# Side chains at the interface of a TlpA minibinder

A tryptophan just ahead of a cysteine pair marks the site considered here on the thiol:disulfide interchange protein TlpA of Oceanibacterium hippocampi. All structures and outcomes below are computed rather than measured, so real binding may differ.

Target sequence, possibly a single domain: MAGSIFPAGADGGTPPLSGDMANFNVSAELKPVPDIAFEALDGTTLSLRAFRGKLLLVNFWATWCGPCRQEMPELDALQAEFGSDRFEVLAIGQDIGGMEKVTGFFADYGIRHLRPLNDRRSASGRSLGVFGLPTTLLIDDEGREIGRLVGPAAWHGPAAKALIRHYLDAAVKT

Starting minibinder, 81 residues: GLTPEERRALRTQWMRDHVRYMVQHLRDAKEDAGPGGDDEQFRRDVARFLAFLRRLFGSPEEEDDYEEARRRFLRAAAELQ

Here is the predicted structure of the unmutated complex.
Amino acid sequence: MAGSIFPAGADGGTPPLSGDMANFNVSAELKPVPDIAFEALDGTTLSLRAFRGKLLLVNFWATWCGPCRQEMPELDALQAEFGSDRFEVLAIGQDIGGMEKVTGFFADYGIRHLRPLNDRRSASGRSLGVFGLPTTLLIDDEGREIGRLVGPAAWHGPAAKALIRHYLDAAVKT
Amino acid sequence: GLTPEERRALRTQWMRDHVRYMVQHLRDAKEDAGPGGDDEQFRRDVARFLAFLRRLFGSPEEEDDYEEARRRFLRAAAELQ
């Protein structure tokens, strides 16, 4: 079996990293991420393992985080356009104040497509080595980290869409 | 909409909340390491948080915000040692 550090794209090469995605750090190796737990709106506990089979854009944010708030409409629009049985944006709140903070923000900002998700222990980001907010990870359909971007980005812009399409095409081939 | 004064106050509060989140991260990591700790890892974590703050407040117009955030973070980190 040929050992590739990175999933092959549609052109069989390096992912497109322009514009805001120039700061996307592609992992040197595809390594499984630790499983983390977070709350869904109905009070059930979900984990990343439940999302195997999908390319995941996992975003760590908080309602008190200004740059996070500014990018959330972009993430919602991305989910609206690309969400499927093959792709999902998981915006995992780090709000100690609980799910009410997240749903309040969603109502105030008109967020309609993202799942309300929160970790009131404010600890799940640290489990994945997230040191500041926002930080967004791209995780393949087998739960391995493709890369991450520290800081905000235009997640519904052409650069972000090209990056997502690149890895979504690679996931189809597997 | 918010007045200019209200926007500045909100940015200040967001900066303080972000620093609190980062300090809590350091505190949890230190507790996980247990007695004796891992001083080298603590220093690496502090450096990673400072680099993040520089990216977050990276424009020339935000230099005062960066320096205030840096100062508050380093003071809190020193208290954890």
């Amino acid at each position: 079996m040929a050992g590739s550090i990175f999933p092959a794209g549609a052109d069989g090469g390096t992912p497109p990293l322009s514009g805001d995605m120039a700061n996307f750090n592609v992992s040197a190796e595809l390594k499984p991420v630790p499983d983390i737990a977070f709350e869904a709106l109905d009070g059930t506990t979900l984990s990343l393992r439940a999302f195997r089979g999908k390319l995941l854009l996992v975003n760590f944010w908080a309602t008190w985080c200004g740059p996070c708030r500014q990018e959330m409409p972009e993430l919602d629009a991305l989910q609206a356009e690309f969400g499927s049985d093959r792709f999902e944006v998981l915006a995992i709140g780090q709000d100690i104040g609980g799910m009410e903070k997240v749903t309040g923000f969603f109502a105030d900002y008109g967020i309609r497509h993202l799942r309300p998700l929160n970790d009131r222990r404010s600890a799940s980001g640290r489990s994945l080595g997230v040191f500041g907010l926002p930080t967004t990870l791209l995780i393949d359909d087998e739960g391995r980290e493709i890369g991450r971007l520290v800081g905000p980005a235009a997640w519904h812009g052409p650069a972000a869409k090209a990056l997502i399409r690149h890895y979504l095409d690679a996931a189809v081939k597997t | 909409g918010l007045t200019p004064e209200e926007r500045r106050a909100l940015r200040t509060q967001w900066m303080r909340d972000h620093v609190r989140y980062m300090v809590q991260h350091l505190r949890d990591a230190k507790e996980d390491a247990g007695p004796g700790g891992d001083d080298e890892q603590f220093r690496r974590d502090v450096a990673r948080f400072l680099a993040f703050l520089r990216r977050l407040f990276g424009s020339p117009e935000e230099e005062d915000d960066y320096e205030e955030a840096r100062r508050r973070f380093l003071r809190a980190a020193a208290e954890l040692q």

The binder's first helix runs from that tryptophan, target W64, toward target R126, while its second helix lies against target F131 and V150. Each candidate makes a substitution in the parent, the best binder so far, and is compared with it.

## Along the first helix

What does D28F do in the later part of the helix?

Prediction: The calculation favors it, and it becomes the parent. The aspartate lies against target R126, whereas the phenylalanine rests on target I96 and R121, probably covering nonpolar surface. Binder E31 and D32 gain salt bridges to target R121, although binder W14 and F52 leave target G66 and L133, respectively.

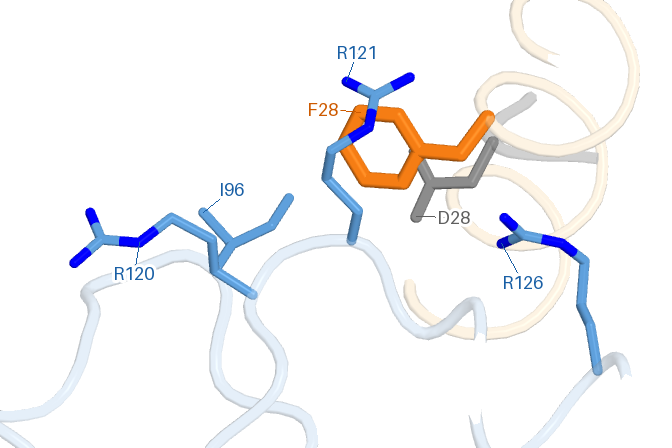
D28F near target I96, R120, R121 and R126, with the old binder overlaid on the new pose (old side chain gray, new orange, target residues blue). Only one of the repeated predictions is pictured each time, with dashes for its possible hydrogen bonds; only those that persist from model to model count as bonds in the text.

How does Q24H fare, one turn earlier?

Prediction: It is about level by the score, so Q24 stays. Glutamine and histidine both touch target I96, and the ring appears to add nothing.

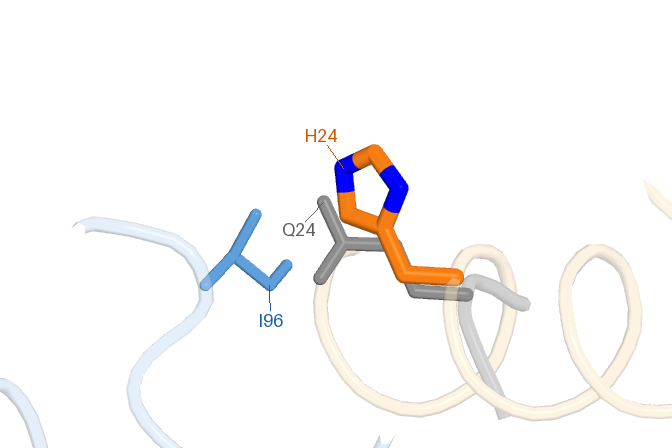
Q24H beside target I96.

What follows from W14Y, near the target's cysteines?

Prediction: This candidate is superior by the score and is carried forward. The parent's tryptophan touches target P67. Tyrosine keeps that contact, reaches target C65 and hydrogen-bonds to the backbone of target L133. A smaller side chain with a polar tip may fit this spot more easily.

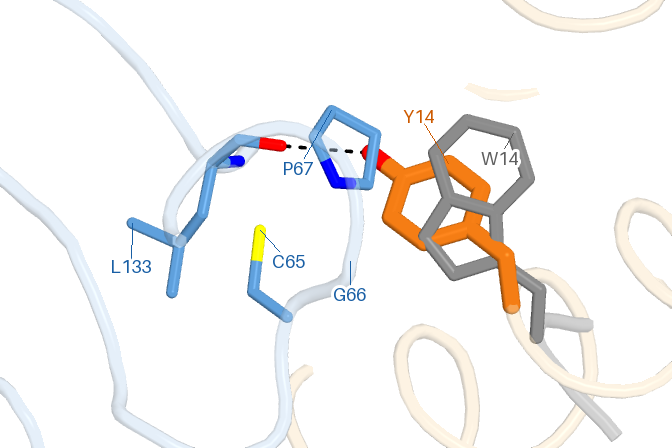
W14Y with target C65, G66, P67 and L133.

What if F28Q replaces the ring with an amide?

Prediction: It is strongly disfavored by the calculation, and F28 remains. Glutamine still meets target R121 but loses target I96, suggesting that nonpolar coverage matters here. Also lost are the salt bridge from binder E31, the hydrogen bond from binder Y14 and the contact of binder R55 with target V150.

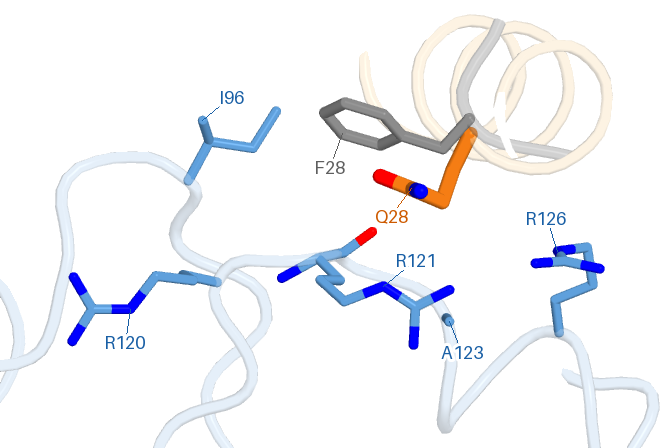
F28Q among target I96, R120, R121, A123 and R126.

How does a similar exchange, Y14Q, turn out?

Prediction: The calculation has no clear preference, and Y14 stays. Glutamine retains target P67 but gives up target C65 and L133. Among other shifts, binder D17 and Y21 gain hydrogen bonds to the target's G66 backbone and Q94, which may compensate. An aromatic ring seems dispensable at position 14.

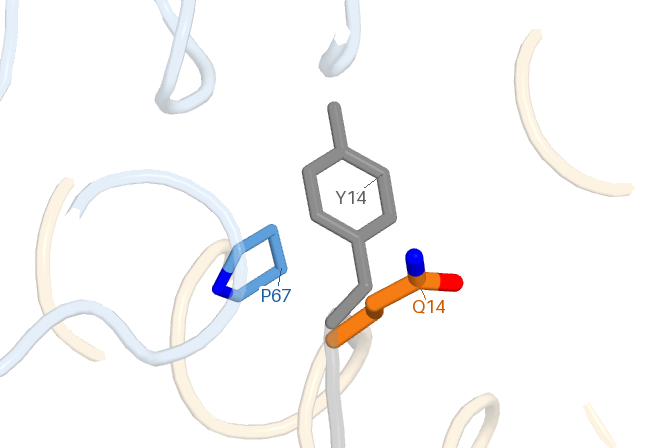
Y14Q beside target P67, with the old binder overlaid on the new pose.

## Opposite the target's arginines

What comes of reversing a charge with D32K?

Prediction: The candidate is far inferior by the score and is dropped. Aspartate forms salt bridges with target R121 and R126. With lysine, the binder cannot be placed reliably, so its contacts are unknown. Repulsion between positive charges is a plausible cause.

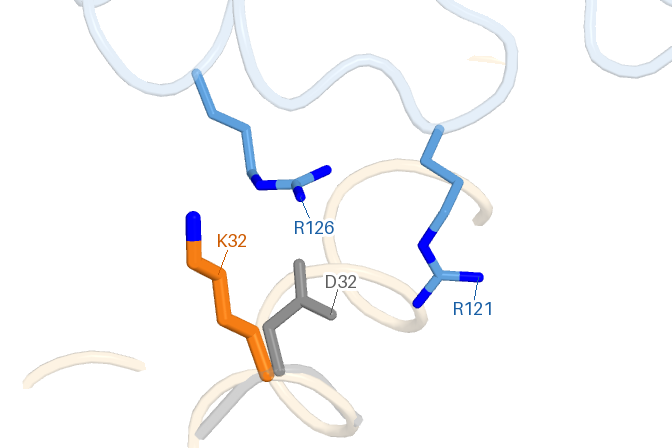
D32K near target R121 and R126, with the variant overlaid on the parent's pose.

And what of removing the neighboring charge with E31N?

Prediction: The calculation heavily disfavors it, leaving E31 in place. Glutamate pairs with target R121, while the shorter, neutral asparagine finds no lasting partner. Binder R55 also slips off target V150, but the missing salt bridge is the likelier explanation.

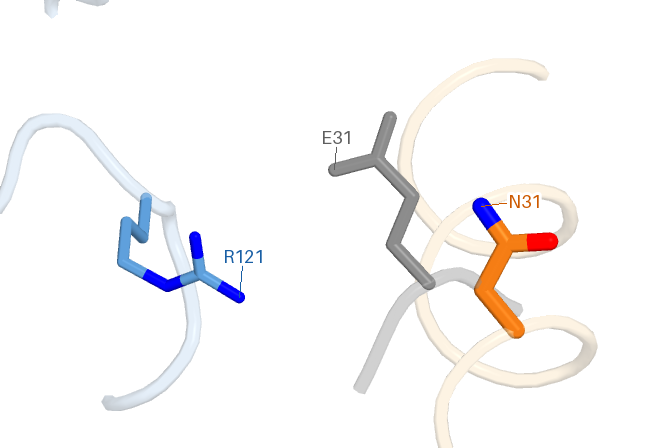
E31N beside target R121.

## Along the target loop from V130 to L133

What is the effect of H18N, in the middle of the first helix?

Prediction: Favored by the calculation, it joins the parent. Both residues touch target G132 and hydrogen-bond to the backbone of target L133, so the difference seems to lie nearby. Binder D17 gains contact with target C65 and a hydrogen bond to the target G66 backbone, and binder R20 meets target W64. The compact amide may let the helix settle differently, although binder Y14 loses its hydrogen bond and binder Y21 and R55 leave target W64 and V150.

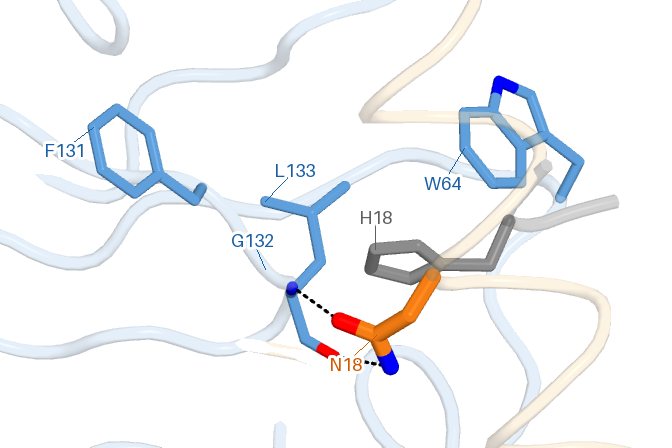
H18N with target W64, F131, G132 and L133.

How does H25Q compare, two turns along?

Prediction: It is superior by the score and becomes the parent. Glutamine keeps the hydrogen bond to the target V130 backbone and still lies against target R126. It gives up histidine's hydrogen bond to that arginine and its contact with target F131. These contacts do not explain the gain.

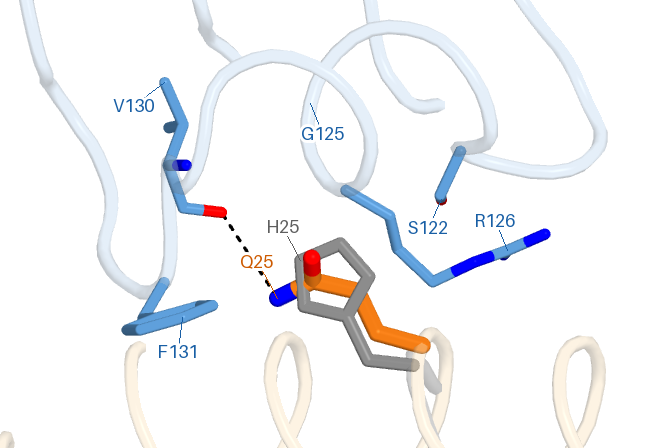
H25Q among target S122, G125, R126, V130 and F131.

What happens with Y21R, at the center of the interface?

Prediction: The calculation disfavors it by a wide margin, so Y21 is kept. Tyrosine nestles against target Q94 and the whole stretch from V130 to L133. Arginine preserves the hydrogen bond to target Q94 and touches target W64 and L133, but abandons the rest of that stretch. Binder D17 and R20 lose contacts too, while binder Y14 and M22 gain some. The loop probably suits a broad ring better than a flexible, charged chain.

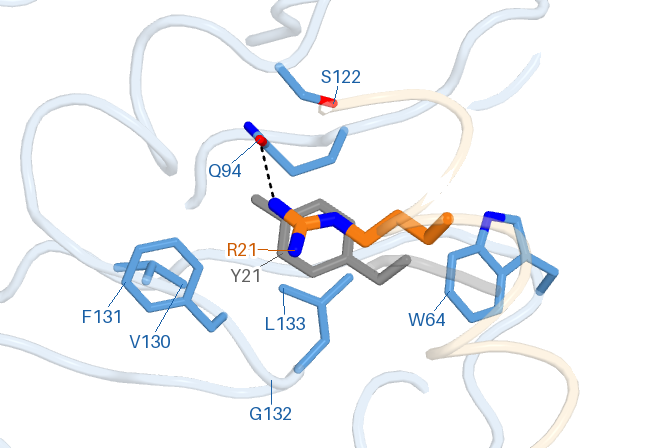
Y21R with target W64, Q94, S122 and V130 through L133.

## On the second helix

Does R55Q make a difference?

Prediction: By the score it is roughly equal, and the parent stands. Although binder R55 contacts target V150 in the starting design, neither it nor glutamine holds a persistent contact at this stage, which likely explains the tolerance.

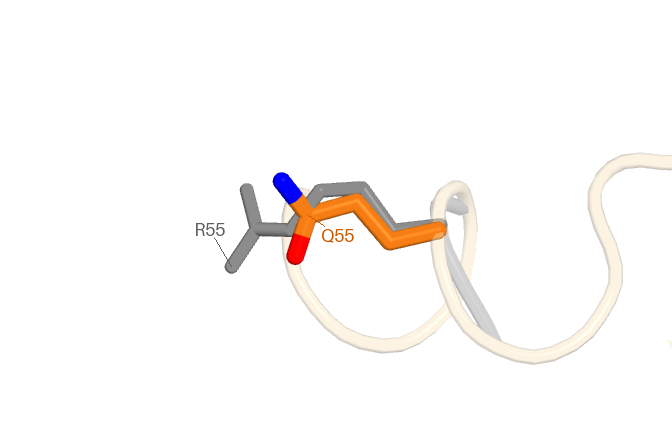
R55Q, with no target residue near enough to draw.

What does the charge reversal D45R bring?

Prediction: It is neither favored nor disfavored, and D45 stays. Neither side chain engages the target consistently. Binder Q25 gains a hydrogen bond to the target F131 backbone, without evident benefit.

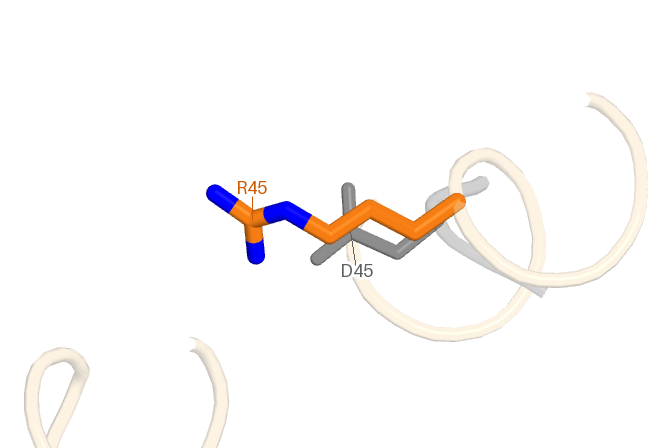
D45R, with no target residue within drawing range.

## Across the face of the first helix

What does adding a hydroxyl through F28Y do?

Prediction: The result is inferior by the score, and F28 is retained. Both rings rest on target I96 and R121, while distant binder D17 loses target C65. The hydroxyl may be awkward to accommodate, but the local contacts show no clear cause.

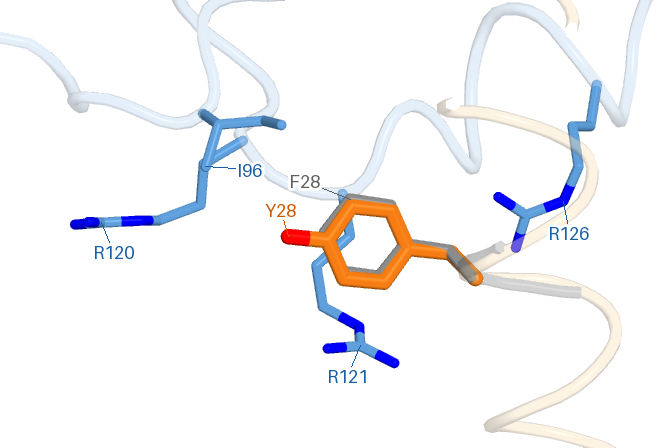
F28Y near target I96, R120, R121 and R126.

How does N18H, restoring the original histidine, fare in this parent?

Prediction: It is sharply disfavored by the calculation, so N18 stays. Histidine touches target G132 but now lacks the hydrogen bond that asparagine makes to the target L133 backbone. Binder Y14, D17 and F52 lose target P67, C65 and V150, respectively. The bulkier ring may disturb how the binder sits. This loss exceeds the earlier gain from H18N, perhaps because binder position 25 has since changed.

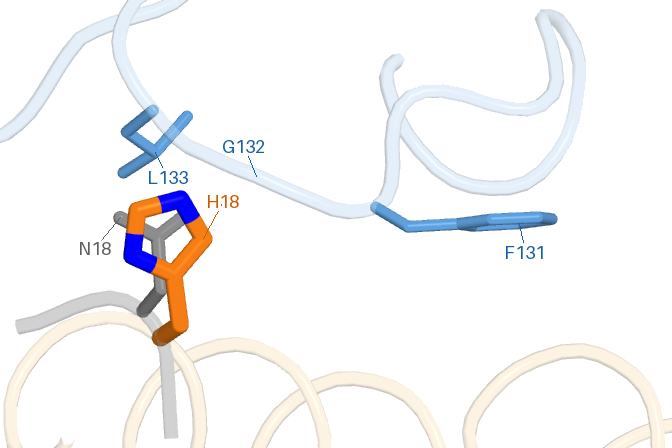
N18H beside target F131, G132 and L133.

What if Q25D places an acid beside target R126?

Prediction: This candidate is much inferior by the score and is set aside. Aspartate forms a salt bridge with target R126 but loses the hydrogen bond to the target V130 backbone, which glutamine and histidine can both donate. Binder D45 also pairs with that arginine, while binder D32 loses its bridge to it and binder D17 leaves target W64. The new charge pairs apparently cannot replace what is lost.

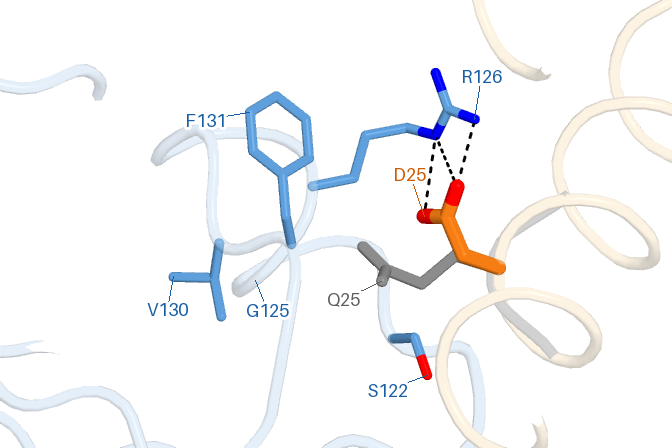
Q25D among target S122, G125, R126, V130 and F131.

What results from D17Y, next to target W64?

Prediction: The calculation disfavors it, and D17 remains. Tyrosine keeps contact with target W64 and C65 and adds target P67, while binder M22 reaches target F131. However, aspartate's hydrogen bond to the target G66 backbone disappears. A small acceptor at the start of this target helix may be worth more than added surface contact.

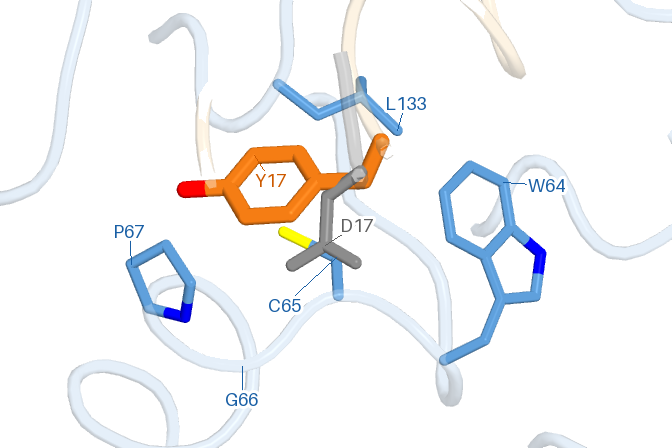
D17Y with target W64, C65, G66, P67 and L133.

## The whole interface

The best design carries W14Y/H18N/H25Q/D28F. It is far superior to the start by the score, and its interface is predicted with confidence.

Final sequence: GLTPEERRALRTQYMRDNVRYMVQQLRFAKEDAGPGGDDEQFRRDVARFLAFLRRLFGSPEEEDDYEEARRRFLRAAAELQ

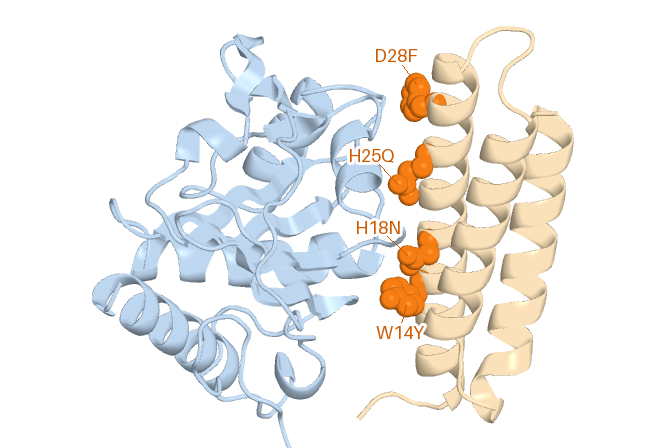
The final complex, with the target pale blue, the binder pale orange and side chains that differ from the start as orange spheres.

The predictions favor an interface carried mainly by the binder's first helix. It wants tyrosine at 21 across the target loop, phenylalanine at 28 against target I96 and R121, and acids at 31 and 32 facing the target's arginines. Polar side chains that bond to the target backbone complete the pattern: binder D17 to G66, N18 to L133 and Q25 to V130.

Binder position 14 takes tyrosine or glutamine, and 24 takes glutamine or histidine. On the second helix, positions 45 and 55 tolerate the changes tried, while binder R48, F49 and F52 cover target F131 but remain untested.

The calculations argue against lysine at 32, asparagine at 31, arginine at 21, a more polar residue at 28 and a return to histidine at 18. They also discourage trading a backbone hydrogen bond for extra bulk at 17 or a salt bridge at 25.